Interviewer: The target is S-adenosylmethionine decarboxylase proenzyme from Spirochaetia: MEDPLGEHYIIELYECSHEILDNLEQVQTTLLDAADISGATIIDQRFHKFSPQGVSGVVVIAESHLSIHTWPELGYAALDLFTCSKDMDIQKALDLLKRVFKPGDVVVEYIQRGLMDPAYRKNQRLHQFRQATVTAGHQ

The starting minibinder is: SEREAAIARQFEERMKVMKEMFAELFELLLKSSGDGGERAARLEEFFKEQIEAMEERFERIFERFMRAFRS

Predicted starting complex, target first:
Amino acid sequence: MEDPLGEHYIIELYECSHEILDNLEQVQTTLLDAADISGATIIDQRFHKFSPQGVSGVVVIAESHLSIHTWPELGYAALDLFTCSKDMDIQKALDLLKRVFKPGDVVVEYIQRGLMDPAYRKNQRLHQFRQATVTAGHQ
Amino acid sequence: SEREAAIARQFEERMKVMKEMFAELFELLLKSSGDGGERAARLEEFFKEQIEAMEERFERIFERFMRAFRS
Repeated sequence: MEDPLGEHYIIELYECSHEILDNLEQVQTTLLDAADISGATIIDQRFHKFSPQGVSGVVVIAESHLSIHTWPELGYAALDLFTCSKDMDIQKALDLLKRVFKPGDVVVEYIQRGLMDPAYRKNQRLHQFRQATVTAGHQ
Repeated sequence: SEREAAIARQFEERMKVMKEMFAELFELLLKSSGDGGERAARLEEFFKEQIEAMEERFERIFERFMRAFRS
């Protein structure tokens, strides 16, 4: 069980429908619903529709946020889910996103964020390569 | 090329809009917290980190988009 100050889920959806990704209302409703179903308390949100196509949005939750950017012309959506609470059910949010956007492929990455030492956060990303050559006391 | 320049402008516009949206939300959160000093500093640090993460994500997406486009 991890106990960081925050967690960051990087989600990429591929092969989504152009119409769904370009629909401001549907993208907005889906991200708000994902925040809600995961157990987050929504504080505020902003969404923007670009010309000729594409949507970007952010949902602010208690000390965290969720964001989405869509490229309908590529069938691609990039999402970022930040959370400071272990009570949030990220899998439920992910399942909802899959049901609505119906991607052909999904990539999810996980990063610990908001640890007390900023150098520790940078080392986690770089550490994957160096881990095999460094003794246990360094972590 | 004209196509590459158009794509770059699209990414720059998205970055600008997202930064503006974050700035608006940051100001609202500062007001709703009601407490200054330490909390305001933590909120500012948090938003700076989110903007930096967003910039890194956009650069990665832009590079992948340009690679796929050229191939």

Designer: All structures and outcomes here are computed rather than measured.

Interviewer: Consider R14L. Binder R14 lies against target F50 and W71 and hydrogen-bonds to the T70 backbone. Does the substitution raise, lower, or preserve predicted binding?

Designer: It lowers it, and no reliable pose emerges. Leucine cannot make that hydrogen bond, which may explain the loss.

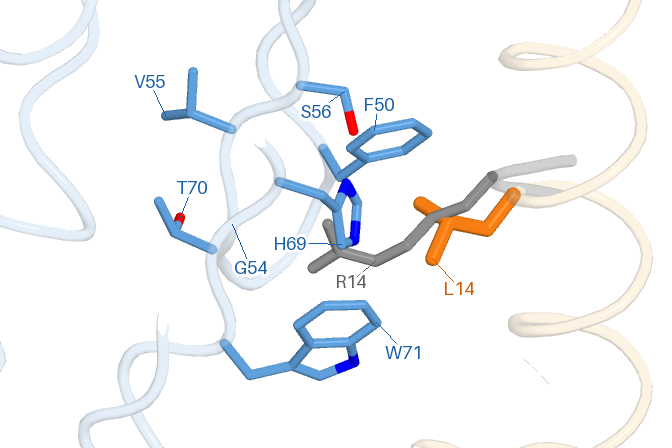
R14L near target F50, T70 and W71, with the old side chain gray, the new one orange and target residues blue. Each close-up shows one of several predicted models, with close polar atoms joined by dashes; the text follows the consensus of the predictions, so the two can differ.

Interviewer: Binder E49 has no steady contact. Does the E49Q design hold the target more tightly?

Designer: Seemingly not; its predicted grip stays similar. Glutamine reaches target R121, while binder R64 loses a hydrogen bond to target Y14, perhaps an even trade.

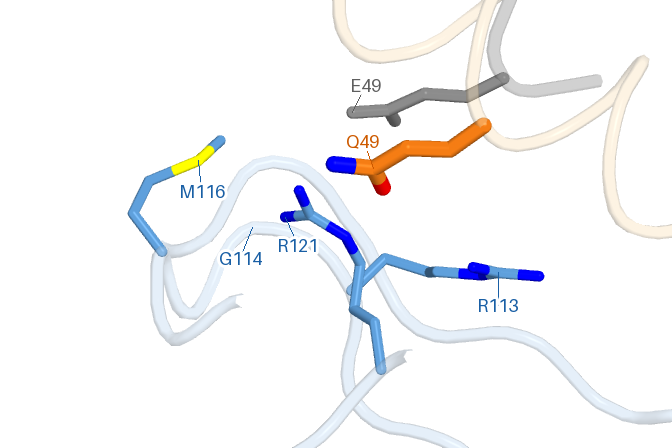
E49Q near target R113 and R121.

Interviewer: Binder E56 also lacks a steady partner. Is E56F likely to hurt?

Designer: No, the modelled interaction stays about the same. The ring meets target F129 without apparent benefit, so the starting design remains the parent.

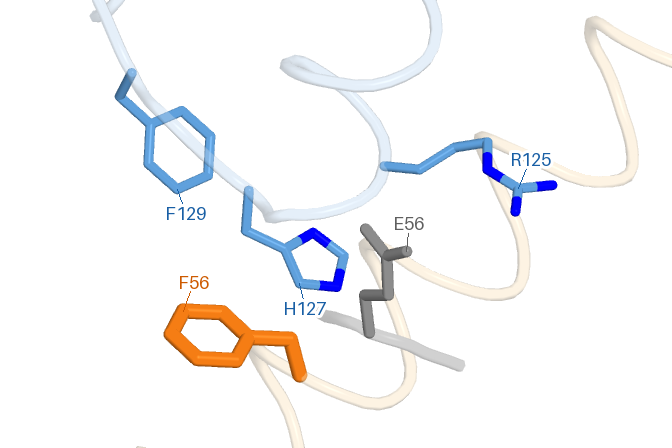
E56F near target H127 and F129.

Interviewer: Binder Q10 hydrogen-bonds to target E73, binder L25 touches target D44, R46, V58 and V60, and binder K31 is free. Do Q10D, L25I and K31E do anything to binding?

Designer: Yes, they are predicted to strengthen it, and this becomes the parent. In a shifted pose, the aspartate hydrogen-bonds to target W71, the isoleucine trades target V58 for Q45, and the glutamate stays free. No single substitution can take the credit.

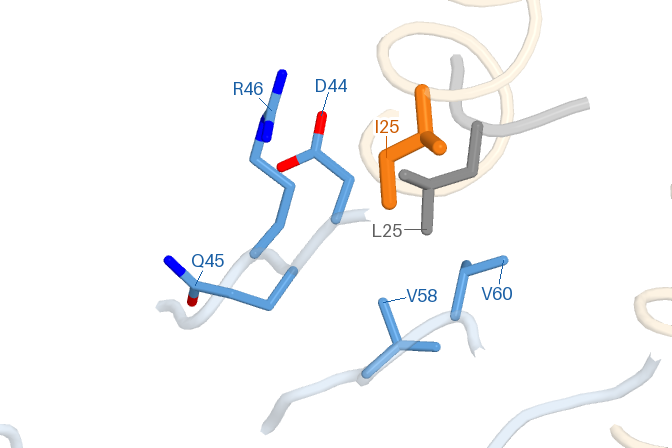
L25I near target D44, Q45, R46 and V60.

Interviewer: Binder F46 rests on target V60, E63 and S64, and binder I61 on target W71. Do F46Y and I61W improve binding?

Designer: No, predicted binding worsens. Tyrosine hydrogen-bonds to the target's S64 backbone but leaves V60, and tryptophan exchanges target W71 for H69 and A78. Either larger side chain may fit less well.

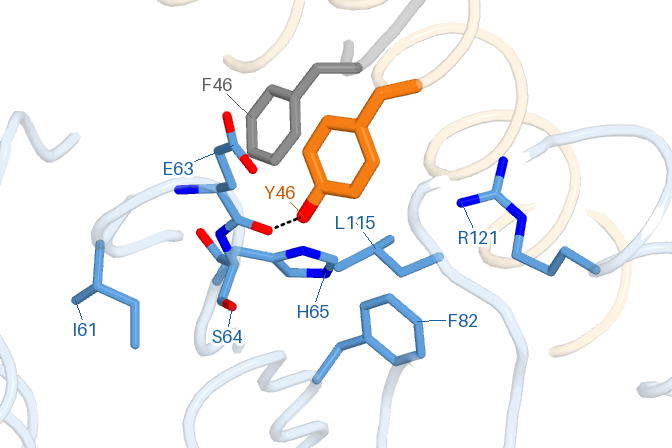
F46Y near target E63 and S64.

Interviewer: Consider R60E, where the parent has no steady contact. What happens to binding?

Designer: It is predicted to be preserved. Glutamate finds no partner either, which probably explains why reversing the charge matters little.

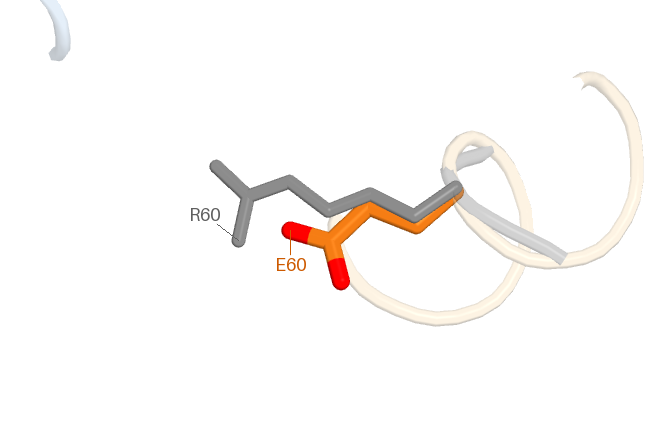
R60E, with the old binder laid onto the new pose and no target residue close enough to draw.

Interviewer: Binder M18 touches target S56, G57 and H69, and binder L29 touches target I43. Does a design with M18S and L29Y hold on more tightly?

Designer: Its modelled grip stays similar, so the parent stands. The pose shifts, serine hydrogen-bonds to target S56, and tyrosine adds target V60 and a hydrogen bond to the E63 backbone. These gains may offset the lost methionine packing.

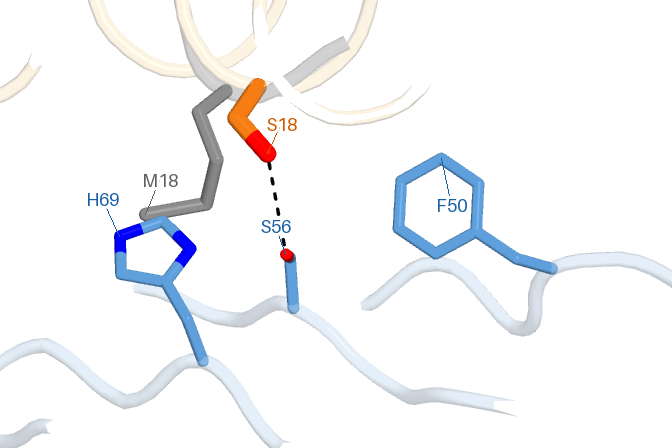
M18S near target S56 and H69, with the old binder laid onto the new pose.

Interviewer: Binder I25 sits against target D44, Q45, R46 and V60, and binder R57 forms salt bridges with target E12 and D80. Are I25R and R57Y likely to hurt?

Designer: Yes, predicted binding is far worse, with no dependable pose. Burying a charge and removing salt bridges are both plausible causes.

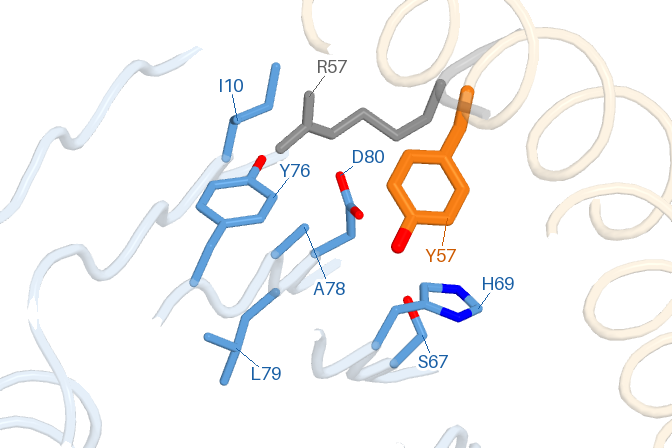
R57Y near target I10 and D80, with the variant laid onto the parent's pose.

Interviewer: Binder D10 hydrogen-bonds to target W71, and binder R14 to target S56 and T70. Do D10W and R14L affect binding at all?

Designer: Yes, they greatly weaken it in the prediction, leaving the pose uncertain. R14L was already unfavorable alone, so it probably contributes; tryptophan's share is unclear.

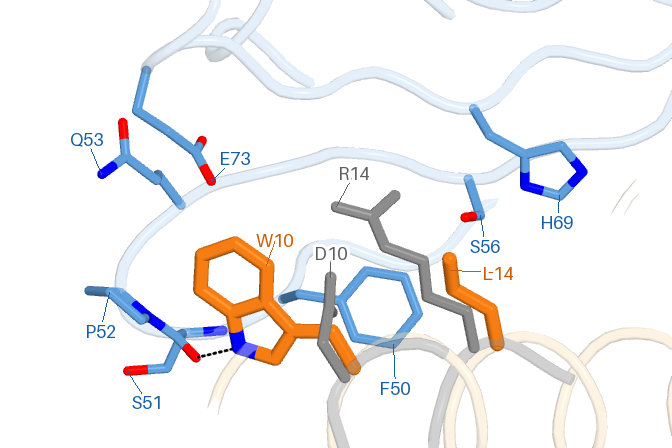
R14L and D10W near target F50, S56 and E73.

Interviewer: Binder Q50 hydrogen-bonds to target H65, while binder R64 pairs with target E12 and hydrogen-bonds to Y76. Do Q50K and R64M improve binding?

Designer: No, computed binding gets worse. Lysine touches target H65 without the hydrogen bond, and methionine has no steady partner. The missing polar interactions are a likely cause.

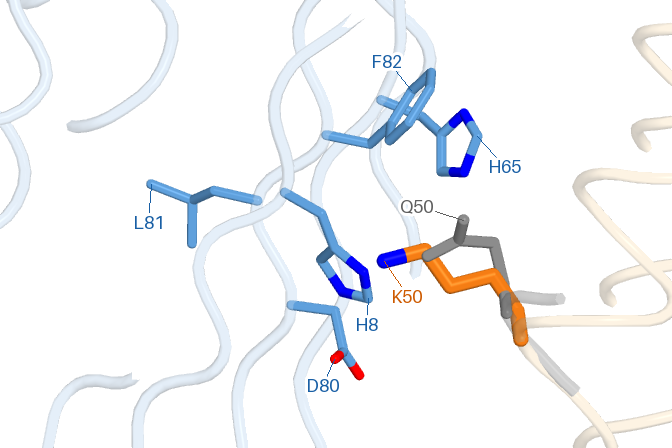
Q50K near target H65 and F82, with the old binder laid onto the new pose.

Interviewer: Consider I25M, L29N and I61E. The old residues touch the target's patch around R46 and V60, its I43 and its W71, respectively. Does binding rise, fall or hold?

Designer: It is predicted to fall sharply. The pose shifts, methionine keeps only target R46 and V60, asparagine loses I43, and glutamate lands near target E12. Lost packing and charge repulsion could both contribute.

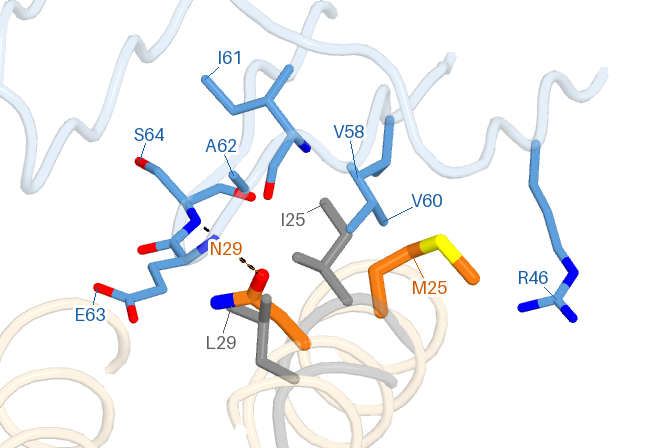
I25M and L29N near target R46 and V60, with the old binder laid onto the new pose.

Interviewer: Binder E24 forms a salt bridge with target R46. Does E24D tighten the hold?

Designer: Seemingly not; the predicted grip is similar. The shorter aspartate only grazes R46, suggesting that this bridge contributes little.

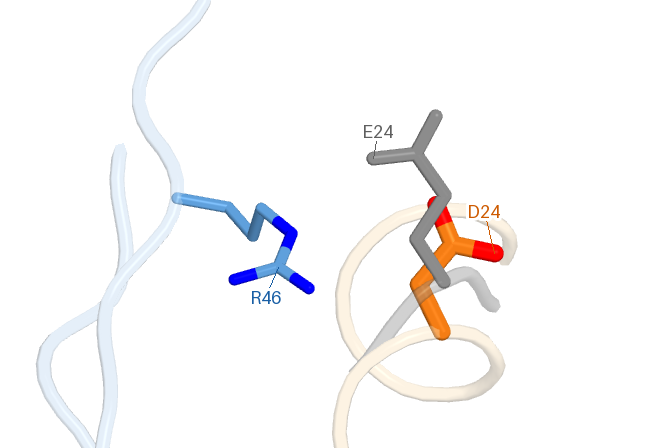
E24D beside target R46.

Interviewer: Is D10I, replacing the binder's hydrogen-bond partner for target W71, likely to hurt?

Designer: Yes, the modelled interaction suffers badly. Isoleucine scarcely reaches target W71 and E73, the pose shifts, and binder R14 and M18 lose target S56. A polar group here may help seat the first helix.

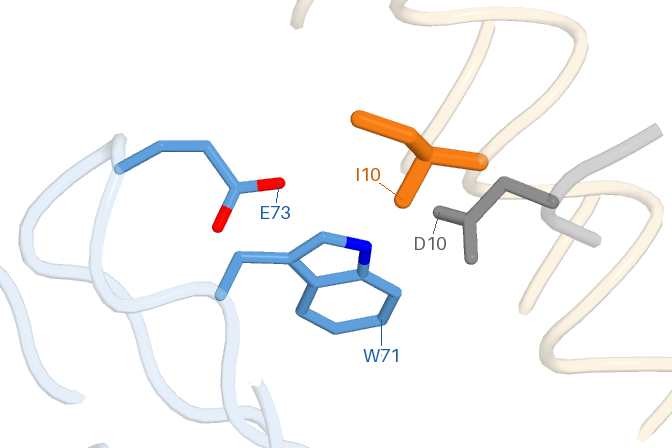
D10I near target W71 and E73.

Interviewer: Binder M21 touches target R46 and F47, and binder A53 touches target F82. Do M21A and A53L do anything to binding?

Designer: Yes, they strengthen predicted binding, giving a new parent. Alanine keeps target R46, and leucine reaches F82 and R113. Trimming one helix while filling out the other may favor the shifted pose, though neither substitution is isolated.

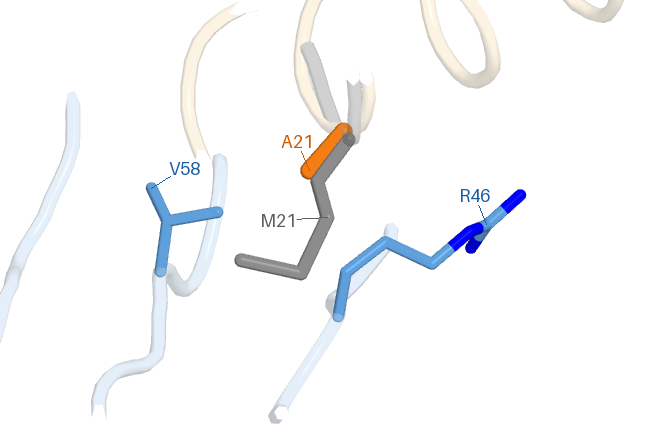
M21A near target R46 and V58, with the old binder laid onto the new pose.

Interviewer: Binder F22 covers target V58, V60 and H65, binder I25 spans target D44 to R46 and V60, and binder L28 skims target D44 and R46. Do F22M, I25Q and L28E improve binding?

Designer: No, predicted binding is far worse. As the pose moves, methionine retains only target V58 and glutamine only V60. Glutamate pairs with target R46 but sits near the negative D44. Reduced hydrophobic packing probably contributes.

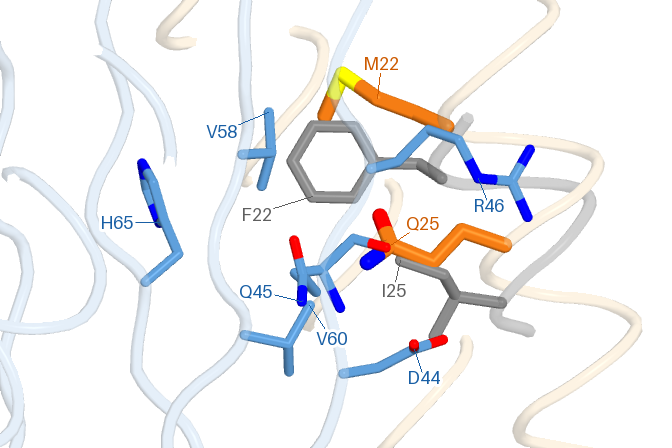
I25Q and F22M near target R46, V58, V60 and H65.

Interviewer: Consider F22R alone, replacing that ring over the target's valines and H65. Does it raise, lower, or preserve binding?

Designer: It lowers predicted binding. In a shifted pose, arginine keeps target V58 and hydrogen-bonds to S67, but loses V60 and H65. A charge probably suits this largely nonpolar patch poorly.

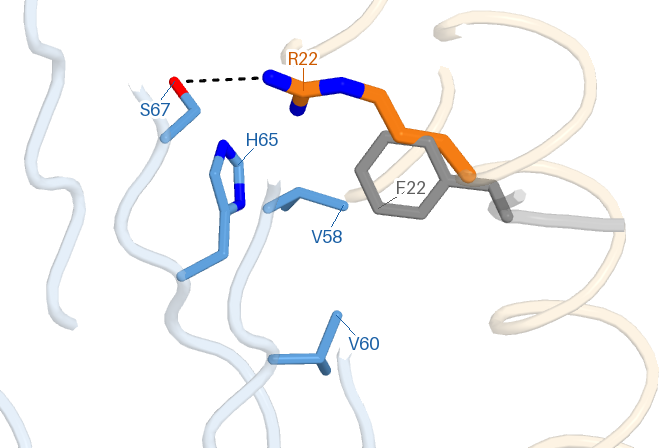
F22R near target V58, V60, H65 and S67.

Interviewer: Binder F58 leans on target H69. Does the F58L design hold on more tightly?

Designer: Seemingly yes, by prediction, and it becomes the parent. Leucine keeps target H69, while binder E24, I61 and R64 gain contacts with target R46, W71 and Y14, respectively. The smaller side chain may let the helices settle better.

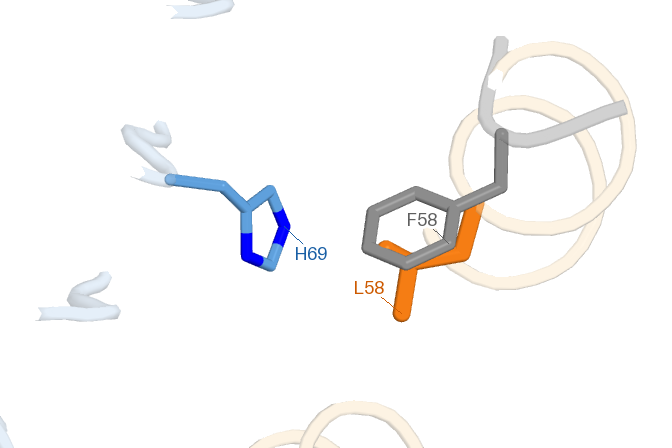
F58L beside target H69.

Interviewer: Binder L28 only brushes target D44 and R46, and binder K48 has no steady contact. Are L28K and K48A likely to hurt?

Designer: No, the computed interaction stays about the same, and the parent is kept. The new lysine forms a salt bridge with target D44, but binder E24 loses packing against target R46, possibly cancelling the gain.

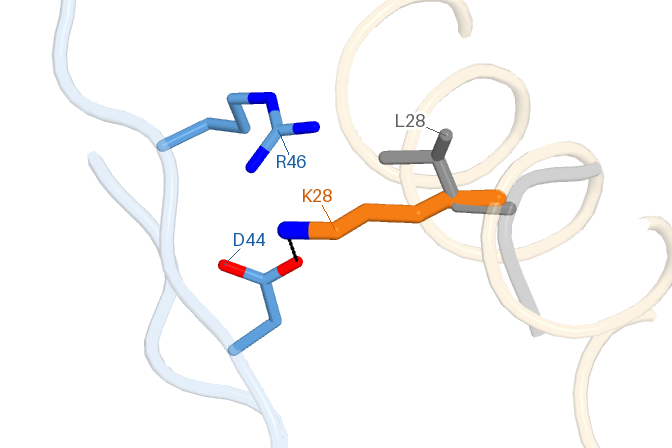
L28K near target D44 and R46.

Interviewer: Binder L53 now rests on target H65 and F82. Does L53Y change binding at all?

Designer: Yes, it is predicted to weaken it greatly. Tyrosine hydrogen-bonds to target H8 and D80, but the pose shifts, and binder M18 and F22 lose target H69 and V60, respectively. The ring may be too bulky here.

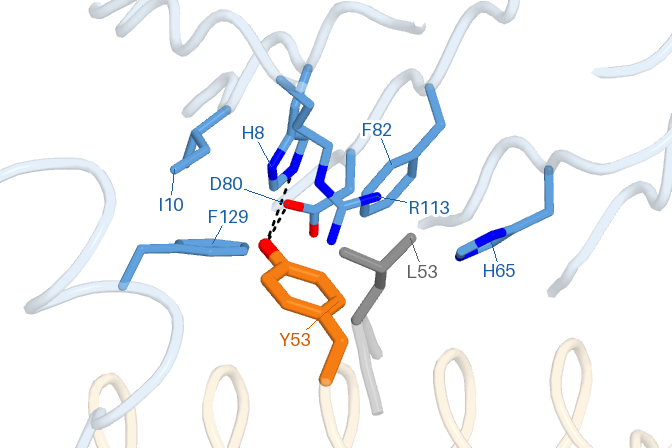
L53Y near target H8, D80 and F82.

Interviewer: Which design comes out best?

Designer: The one carrying Q10D, M21A, L25I, K31E, A53L and F58L, predicted to bind far better than the start: SEREAAIARDFEERMKVMKEAFAEIFELLLESSGDGGERAARLEEFFKEQIELMEERLERIFERFMRAFRS

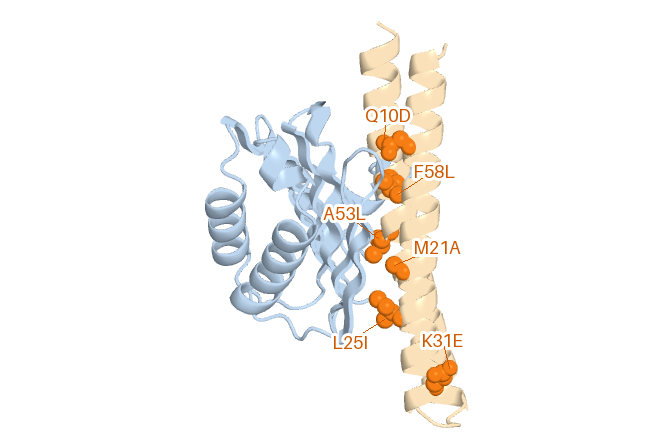
The final complex, with the target pale blue, the binder pale orange and the changed side chains as orange spheres.

Interviewer: What does this target want from a binder?

Designer: On the binder's first helix, the predictions favor a hydrogen-bonding residue such as aspartate at 10 and arginine at 14, both beside target W71. They also favor hydrophobic F22 and I25 around target V60, though the evidence for 25 comes from combined substitutions.

On the second helix, they favor leucine over the aromatic alternatives at 53 and 58, facing target F82 and H69, with L53 accompanied by a small residue at 21. Hydrophobic F46 and I61, polar Q50, and arginines 57 and 64 opposite target D80 and E12 look worth keeping, although none is changed alone.

The predictions disfavor a nonpolar residue at 10 or 14, arginine at 22 and tyrosine at 53, while the substitutions at 24, 49, 56 and 60 make little difference. Above all, they argue against gaining a hydrogen bond at the cost of existing packing.